# Designing a minibinder for a polar amino acid ABC transporter

The target is a bacterial polar amino acid ABC transporter.

Target sequence: MCTLLILLFSSSTSYANAKKTISIAVNLGAPWAYYDQKKGITGIDVKIIDRVFTELGYQTEFHLLAYNRLMGQFNHGKYDMASPAAFTFKSGTLTDTYLPFEDVAISLTKQSLKINKIDDLIGKRVIAYQHAKSVLGNEFTHIVEQTSYEEMGLREVQIKLLVNNRVDVVIGERRVLQFLMNKLFPNEHITIHQIFPVVNYGSVIRESELAKKFNQELRKLKKSGEYDEILKSWKD

Starting binder sequence: MTIDETKAFFKKAFGITLSDAEAKFLIKYYKDNFDDDDDVTDDTILLFKVEIVGPAVKANGGKLTDEGFDELEEMIRKNQ

Modelled complex:
Amino acid sequence: MCTLLILLFSSSTSYANAKKTISIAVNLGAPWAYYDQKKGITGIDVKIIDRVFTELGYQTEFHLLAYNRLMGQFNHGKYDMASPAAFTFKSGTLTDTYLPFEDVAISLTKQSLKINKIDDLIGKRVIAYQHAKSVLGNEFTHIVEQTSYEEMGLREVQIKLLVNNRVDVVIGERRVLQFLMNKLFPNEHITIHQIFPVVNYGSVIRESELAKKFNQELRKLKKSGEYDEILKSWKD
Amino acid sequence: MTIDETKAFFKKAFGITLSDAEAKFLIKYYKDNFDDDDDVTDDTILLFKVEIVGPAVKANGGKLTDEGFDELEEMIRKNQ
């Protein structure tokens, strides 16, 4: 009887050197998340997330999405993380907050408008982002029904309408509006009217243990001052 | 579309030469945001034109022409 010779092929363990990849859906909107020709996908939200996951030993893969698509795709099981978490989700864990979104009213400084509260919008030509009534609530909704009020998705057009004196006031997130003003009309001066509260957002991470690790590293980033540097010193 | 096809399209539509990195990003964005027929709406197309394509064309010294954007919209709708 011939002895059966069994040749065992050893599998390579090249797999041991691969970093884990985490897929992150981020909402398109400069300066929070956008494409830069030199940096690629970048922004305040992108940088904070990337810094945290780099410390955790991950390679990050960012996906810039329109917000409605971000919500739908995450709820259908795509991506390990979605940011910001301002939607209803079926599964996943909210992180600690790190995105201080501040909706404001802006006007051209040369128009000398005095807007100290939402009621001061009455009688003005007001333009806002899509669904702003939903986001800003019943007081805002009631007051803007007494204005010349419009919502649109094109933030650059909103800024152009303001500068060309076609509207008196633009409603939107402070950093987004300032970024666009600096980019499109660097010589124009705006007055920022802080008539809405800051709303702090976090992200949703599919795996709860990873969310805990994210929060731990986020706290370290805040404690070291690096979080504040990213948030306060962002340059295009 | 491939990188080469994307570069050829933008050369034809906007008279610009994209880098490989720019073409890769545009392909990735399109795949991420136009994967389903229901994703193709006037609003999603306009967002793509203004926030993604417009900046890419400007950064490469191109002109934002109605003809170029009409070609882009036709391409998006025909792929559905």

All structures and binding outcomes here are computed, not measured.

## Round 1

Problem: Binder loop residue Val40 makes no lasting contact, while Val50 in helix 3 rests on target Leu154. What follows from Val40 to Ile and Val50 to Glu?

Solution: Predicted affinity increases, giving a new running best. Ile40 stays unengaged, and Glu50 touches target Leu154 and the like-charged Glu156. Binder Asp36 replaces Asp39 in pairing with target Arg69. Neither mutation can be credited alone.

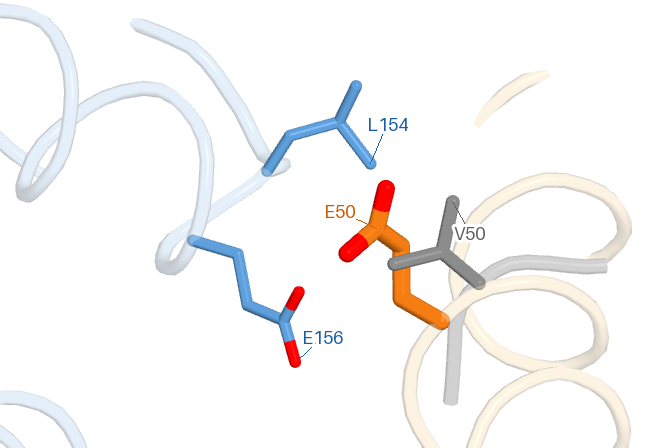
Val50 to Glu, old side chain gray and new orange, with target Leu154 and Glu156 in blue. Each close-up shows one of several predicted models, with close polar atoms joined by dashes; the text counts only contacts that most of the models share.

## Round 2

Problem: Binder Asn33 in helix 2 hydrogen-bonds to the target backbone at Leu64 and Ala66, and loop residue Asp36 pairs with target Arg69. How do Asn33 to His and Asp36 to Asn fare?

Solution: Predicted affinity decreases sharply. No reliable complex emerges, perhaps because histidine fits poorly and a helpful charge disappears.

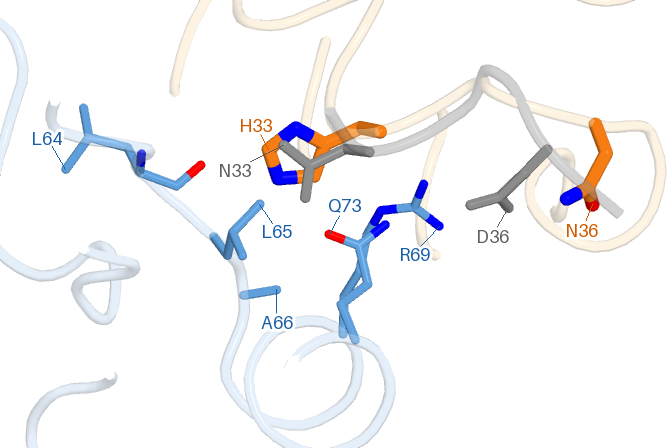
Asn33 to His and Asp36 to Asn, with target Leu64, Ala66 and Arg69.

## Round 3

Problem: Binder Asn33 holds the target backbone, while Lys58 in helix 3 has no stable partner. What about Asn33 to Ala with Lys58 to Val?

Solution: There is a large decrease in predicted affinity. Ala33 only grazes target Arg69, Val58 is unengaged, and binder Asp36 loses its salt bridge. Alanine's inability to form side-chain hydrogen bonds is a likely cause.

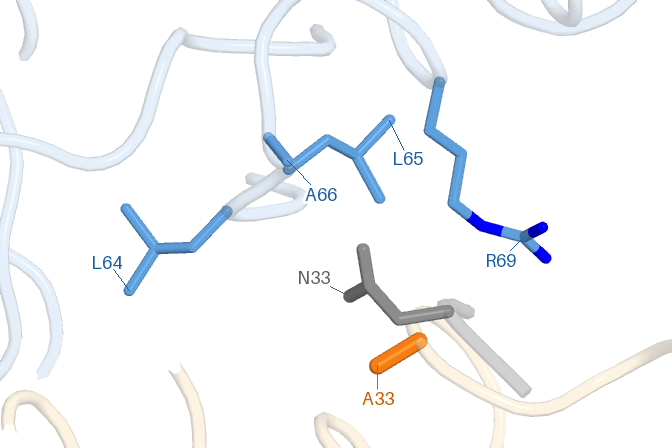
Asn33 to Ala, with target Leu64, Ala66 and Arg69.

## Round 4

Problem: In binder helix 2, Phe25 nestles against target Tyr35, Ile41 and Leu64, and Lys28 hydrogen-bonds to target Phe62's backbone. What do Phe25 to Gly and Lys28 to Asn do?

Solution: Predicted affinity decreases greatly. The binder's placement becomes uncertain. Glycine probably leaves the hydrophobic patch uncovered and loosens the helix, though Asn28 may contribute.

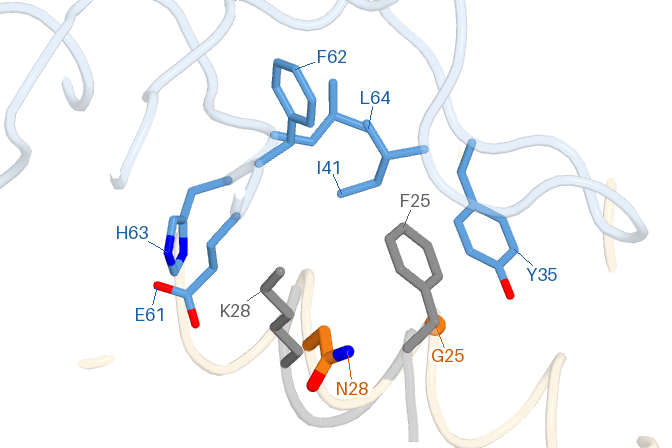
Phe25 to Gly and Lys28 to Asn, with target Tyr35, Ile41, Phe62 and Leu64.

## Round 5

Problem: In binder helix 2, Ala23 lacks a regular contact, while Asp32 hydrogen-bonds to target His63. What results from Ala23 to Val and Asp32 to Asn?

Solution: A steep decrease in predicted affinity follows. Asn32 keeps that bond and Val23 gains no partner, but binder Lys28 and Asn33 lose hydrogen bonds. The contacts do not clearly explain so large an effect.

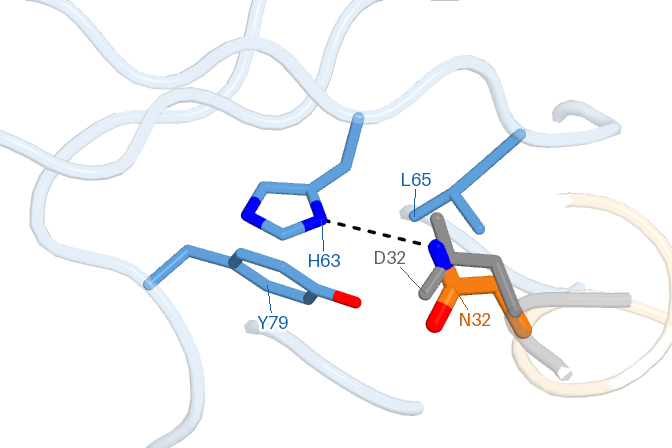
Asp32 to Asn, with target His63 and Leu65.

## Round 6

Problem: Binder loop residue Asp38 forms a salt bridge with target Arg69, while Thr44 in helix 3 is unengaged. How do Asp38 to Glu and Thr44 to Glu fare?

Solution: Predicted affinity increases greatly, and both mutations join the running best. Glu38 only brushes target Arg69, but Glu44 lies against it and forms a salt bridge. A helix may present the charge more steadily than a loop.

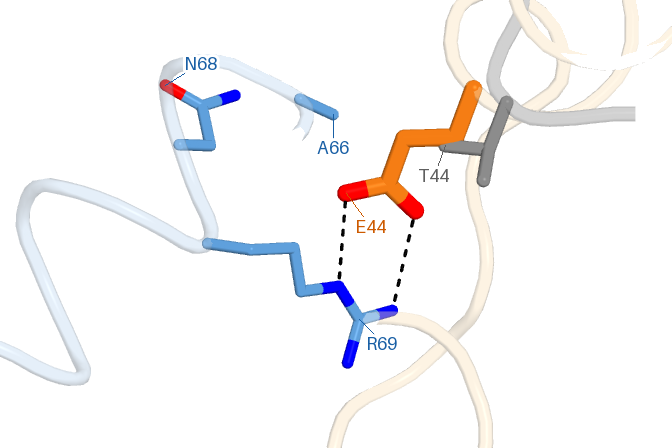
Thr44 to Glu, with target Ala66, Asn68 and Arg69.

## Round 7

Problem: Binder Lys28 bonds to the target backbone at Phe62, as Asn33 does at Leu64 and Ala66. What follows from Lys28 to Val and Asn33 to Glu?

Solution: Predicted affinity decreases. Val28 loses contact, and Glu33 keeps the bond to target Ala66 but not Leu64. A looser hold on this strand probably explains it.

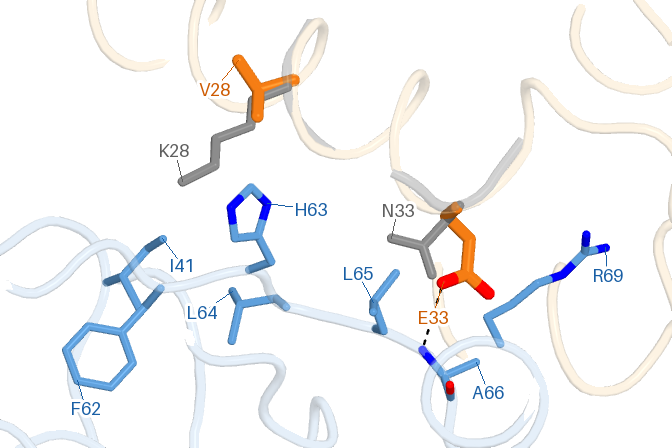
Lys28 to Val and Asn33 to Glu, with target Phe62, Leu64 and Ala66.

## Round 8

Problem: Binder Asp4 in helix 1 makes no lasting contact, while Glu44 pairs with target Arg69. What about Asp4 to Glu with Glu44 to Ser?

Solution: The pair decreases predicted affinity. Neither new residue engages the target. Binder Asp39 picks up a salt bridge to target Arg69, apparently an incomplete substitute.

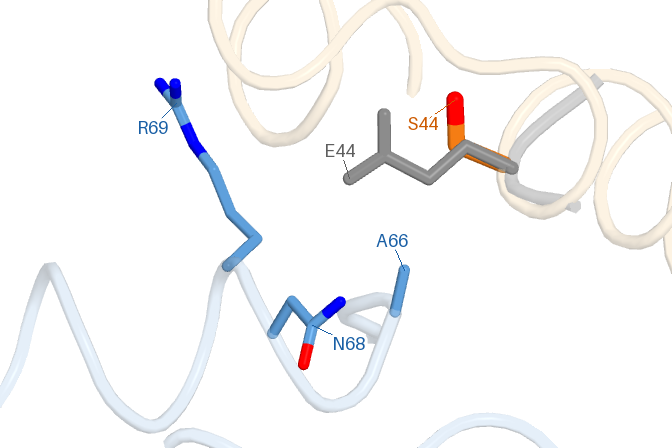
Glu44 to Ser, with target Ala66, Asn68 and Arg69.

## Round 9

Problem: In binder helix 3, Asp43 grazes target His131, while Glu50 touches target Leu154 and hydrogen-bonds to the backbone of Arg155 and Glu156. What do Asp43 to Thr and Glu50 to Val do?

Solution: Predicted affinity decreases sharply. Thr43 skims target Gln130, and Val50 merely leans on target Glu156. Losing the backbone bonds likely matters, as may lost polar contacts from binder Glu51 and Lys58.

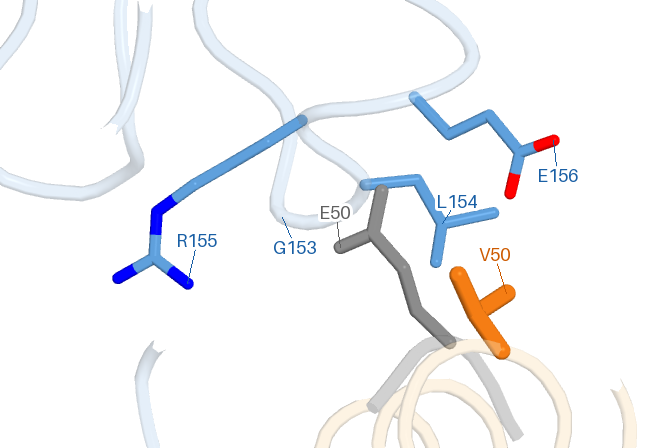
Glu50 to Val, with target Leu154, Arg155 and Glu156.

## Round 10

Problem: In binder helix 3, Glu51 lies over target Leu28 and Gly29 and hydrogen-bonds to Ala30's backbone. Binder Ala59 touches target Gln37. How do Glu51 to Ile and Ala59 to Ser fare?

Solution: The result is a large decrease in predicted affinity. Ser59 bonds to target Gln37, but Ile51 reaches only target Leu28, suggesting that the lost backbone bond matters.

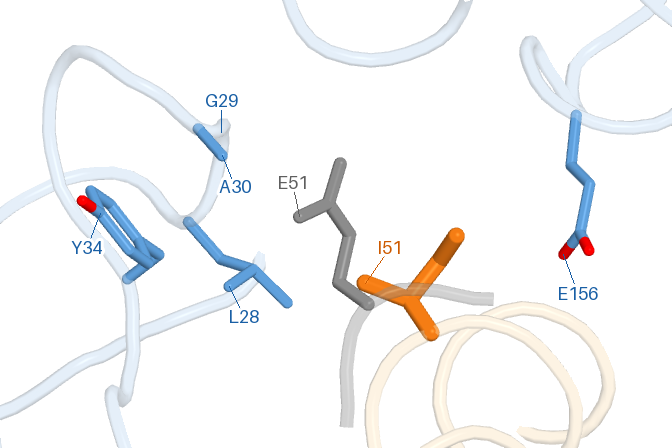
Glu51 to Ile, with target Leu28, Gly29 and Ala30.

## Round 11

Problem: Binder Asn33 bonds to target Leu64 and Ala66, and binder Asp36 pairs with target Arg69. What results from Asn33 to Asp and Asp36 to Tyr?

Solution: Predicted affinity decreases steeply, and no dependable binding mode appears. Aspartate lacks asparagine's hydrogen-bond donor and tyrosine lacks a charge, so either could be responsible.

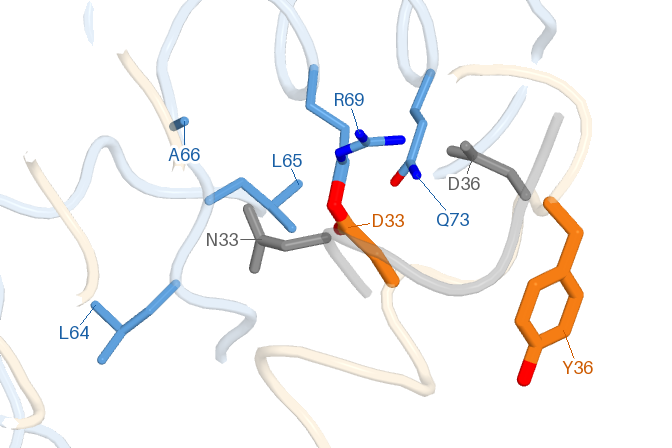
Asn33 to Asp and Asp36 to Tyr, with target Leu64, Ala66 and Arg69.

## Round 12

Problem: Binder Glu38 brushes target Arg69, while binder Glu44 lies against it in a salt bridge. What follows from Glu38 to Asp and Glu44 to Asp?

Solution: Predicted affinity decreases. Both aspartates pair with target Arg69, but Asp44 loses the close packing, and binder Glu50 and Glu51 lose contacts. Length at position 44 seems to matter alongside charge.

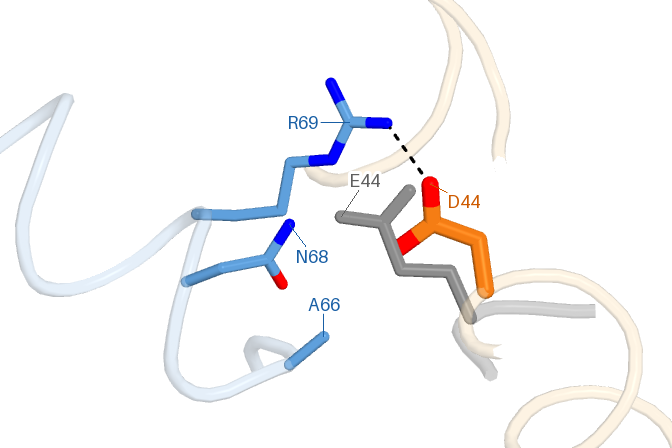
Glu44 to Asp, with target Ala66, Asn68 and Arg69.

## Round 13

Problem: Binder Tyr29 in helix 2 covers target Leu28 and Leu64, and binder Glu51 bonds to target Ala30. What about Tyr29 to Lys with Glu51 to Gln?

Solution: Together they greatly decrease predicted affinity. The binder cannot be placed reliably, plausibly because a charge replaces an aromatic ring against the leucines.

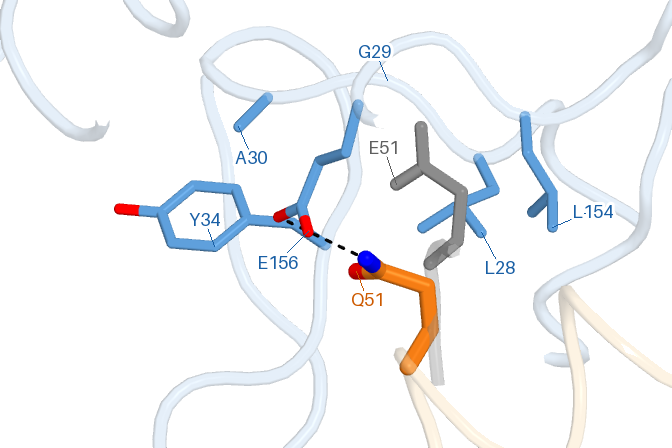
Glu51 to Gln, with target Leu28, Gly29 and Ala30.

## Round 14

Problem: Binder Phe25 contacts target Tyr35, Ile41 and Leu64, and binder Glu51 bonds to target Ala30. How do Phe25 to Leu and Glu51 to Leu fare?

Solution: Predicted affinity decreases sharply. Leu25 misses target Leu64, and Leu51 retains the packing without the hydrogen bond. Either loss could account for the drop.

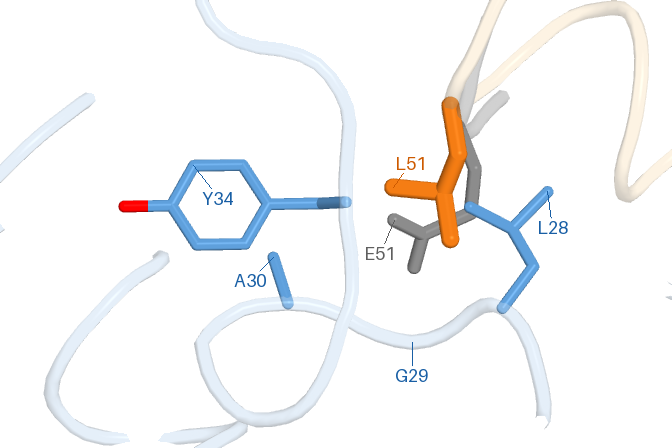
Glu51 to Leu, with target Leu28, Gly29 and Ala30.

## Round 15

Problem: Binder Asp32 hydrogen-bonds to target His63, and binder Glu50 to the target backbone at Arg155 and Glu156. What do Asp32 to Leu and Glu50 to Ser do?

Solution: A decrease in predicted affinity follows. Leu32 still rests on target His63 and Leu65, while Ser50 scarcely reaches target Leu154. The missing side-chain hydrogen bonds are the probable cause.

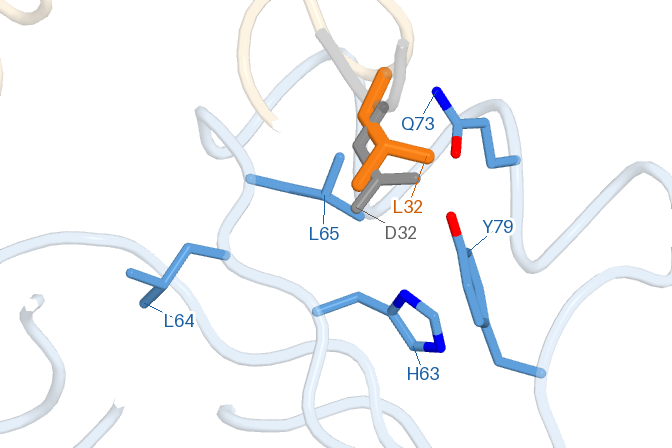
Asp32 to Leu, with target His63, Leu65 and Gln73.

## Round 16

Problem: Binder Glu38 grazes target Arg69, and binder Glu51 bonds to target Ala30. What results from Glu38 to Asp and Glu51 to Gln?

Solution: Predicted affinity is essentially unchanged, and the running best stands. Both residues keep their contacts, so position 51 apparently needs hydrogen bonding more than charge. This also points to Asp44 in round 12 and Lys29 in round 13 as the harmful changes.

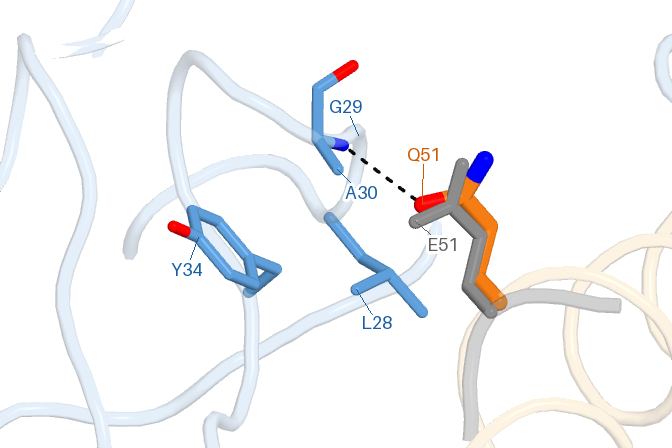
Glu51 to Gln, with target Leu28, Gly29 and Ala30.

## What this target wants

The overall best design comes from round 6 and carries Asp38 to Glu, Val40 to Ile, Thr44 to Glu and Val50 to Glu. Its predicted affinity is far above the starting binder's, with a confidently modelled interface.

Final binder sequence: MTIDETKAFFKKAFGITLSDAEAKFLIKYYKDNFDDDEDITDDEILLFKEEIVGPAVKANGGKLTDEGFDELEEMIRKNQ

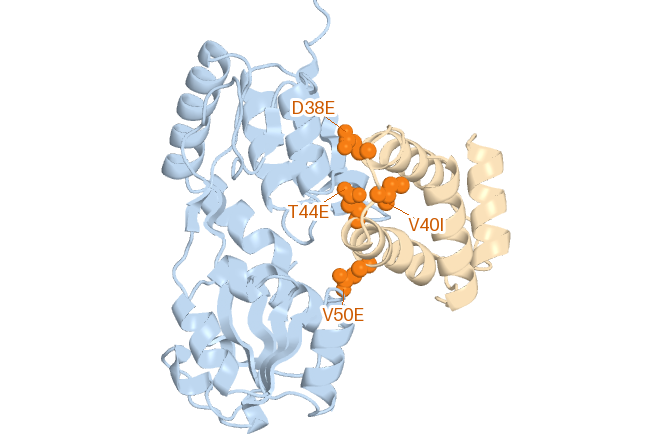
The final complex, target pale blue and binder pale orange, with side chains that differ from the start as orange spheres.

The predictions favor aromatic residues at binder positions 25 and 29, covering target Leu28, Tyr35, Ile41 and Leu64. Around them, they favor side chains that hydrogen-bond to the target backbone: Lys28, Asn33, Glu50, and Glu or Gln at 51. Binder Asp32 suits target His63, while binder Asp36 and the longer Glu44 complement target Arg69.

Because mutations came in pairs, these individual preferences are inferences. The predictions argue against shrinking or charging the aromatic positions, replacing Asn33, shortening Glu44, or putting hydrophobic side chains at 50 and 51.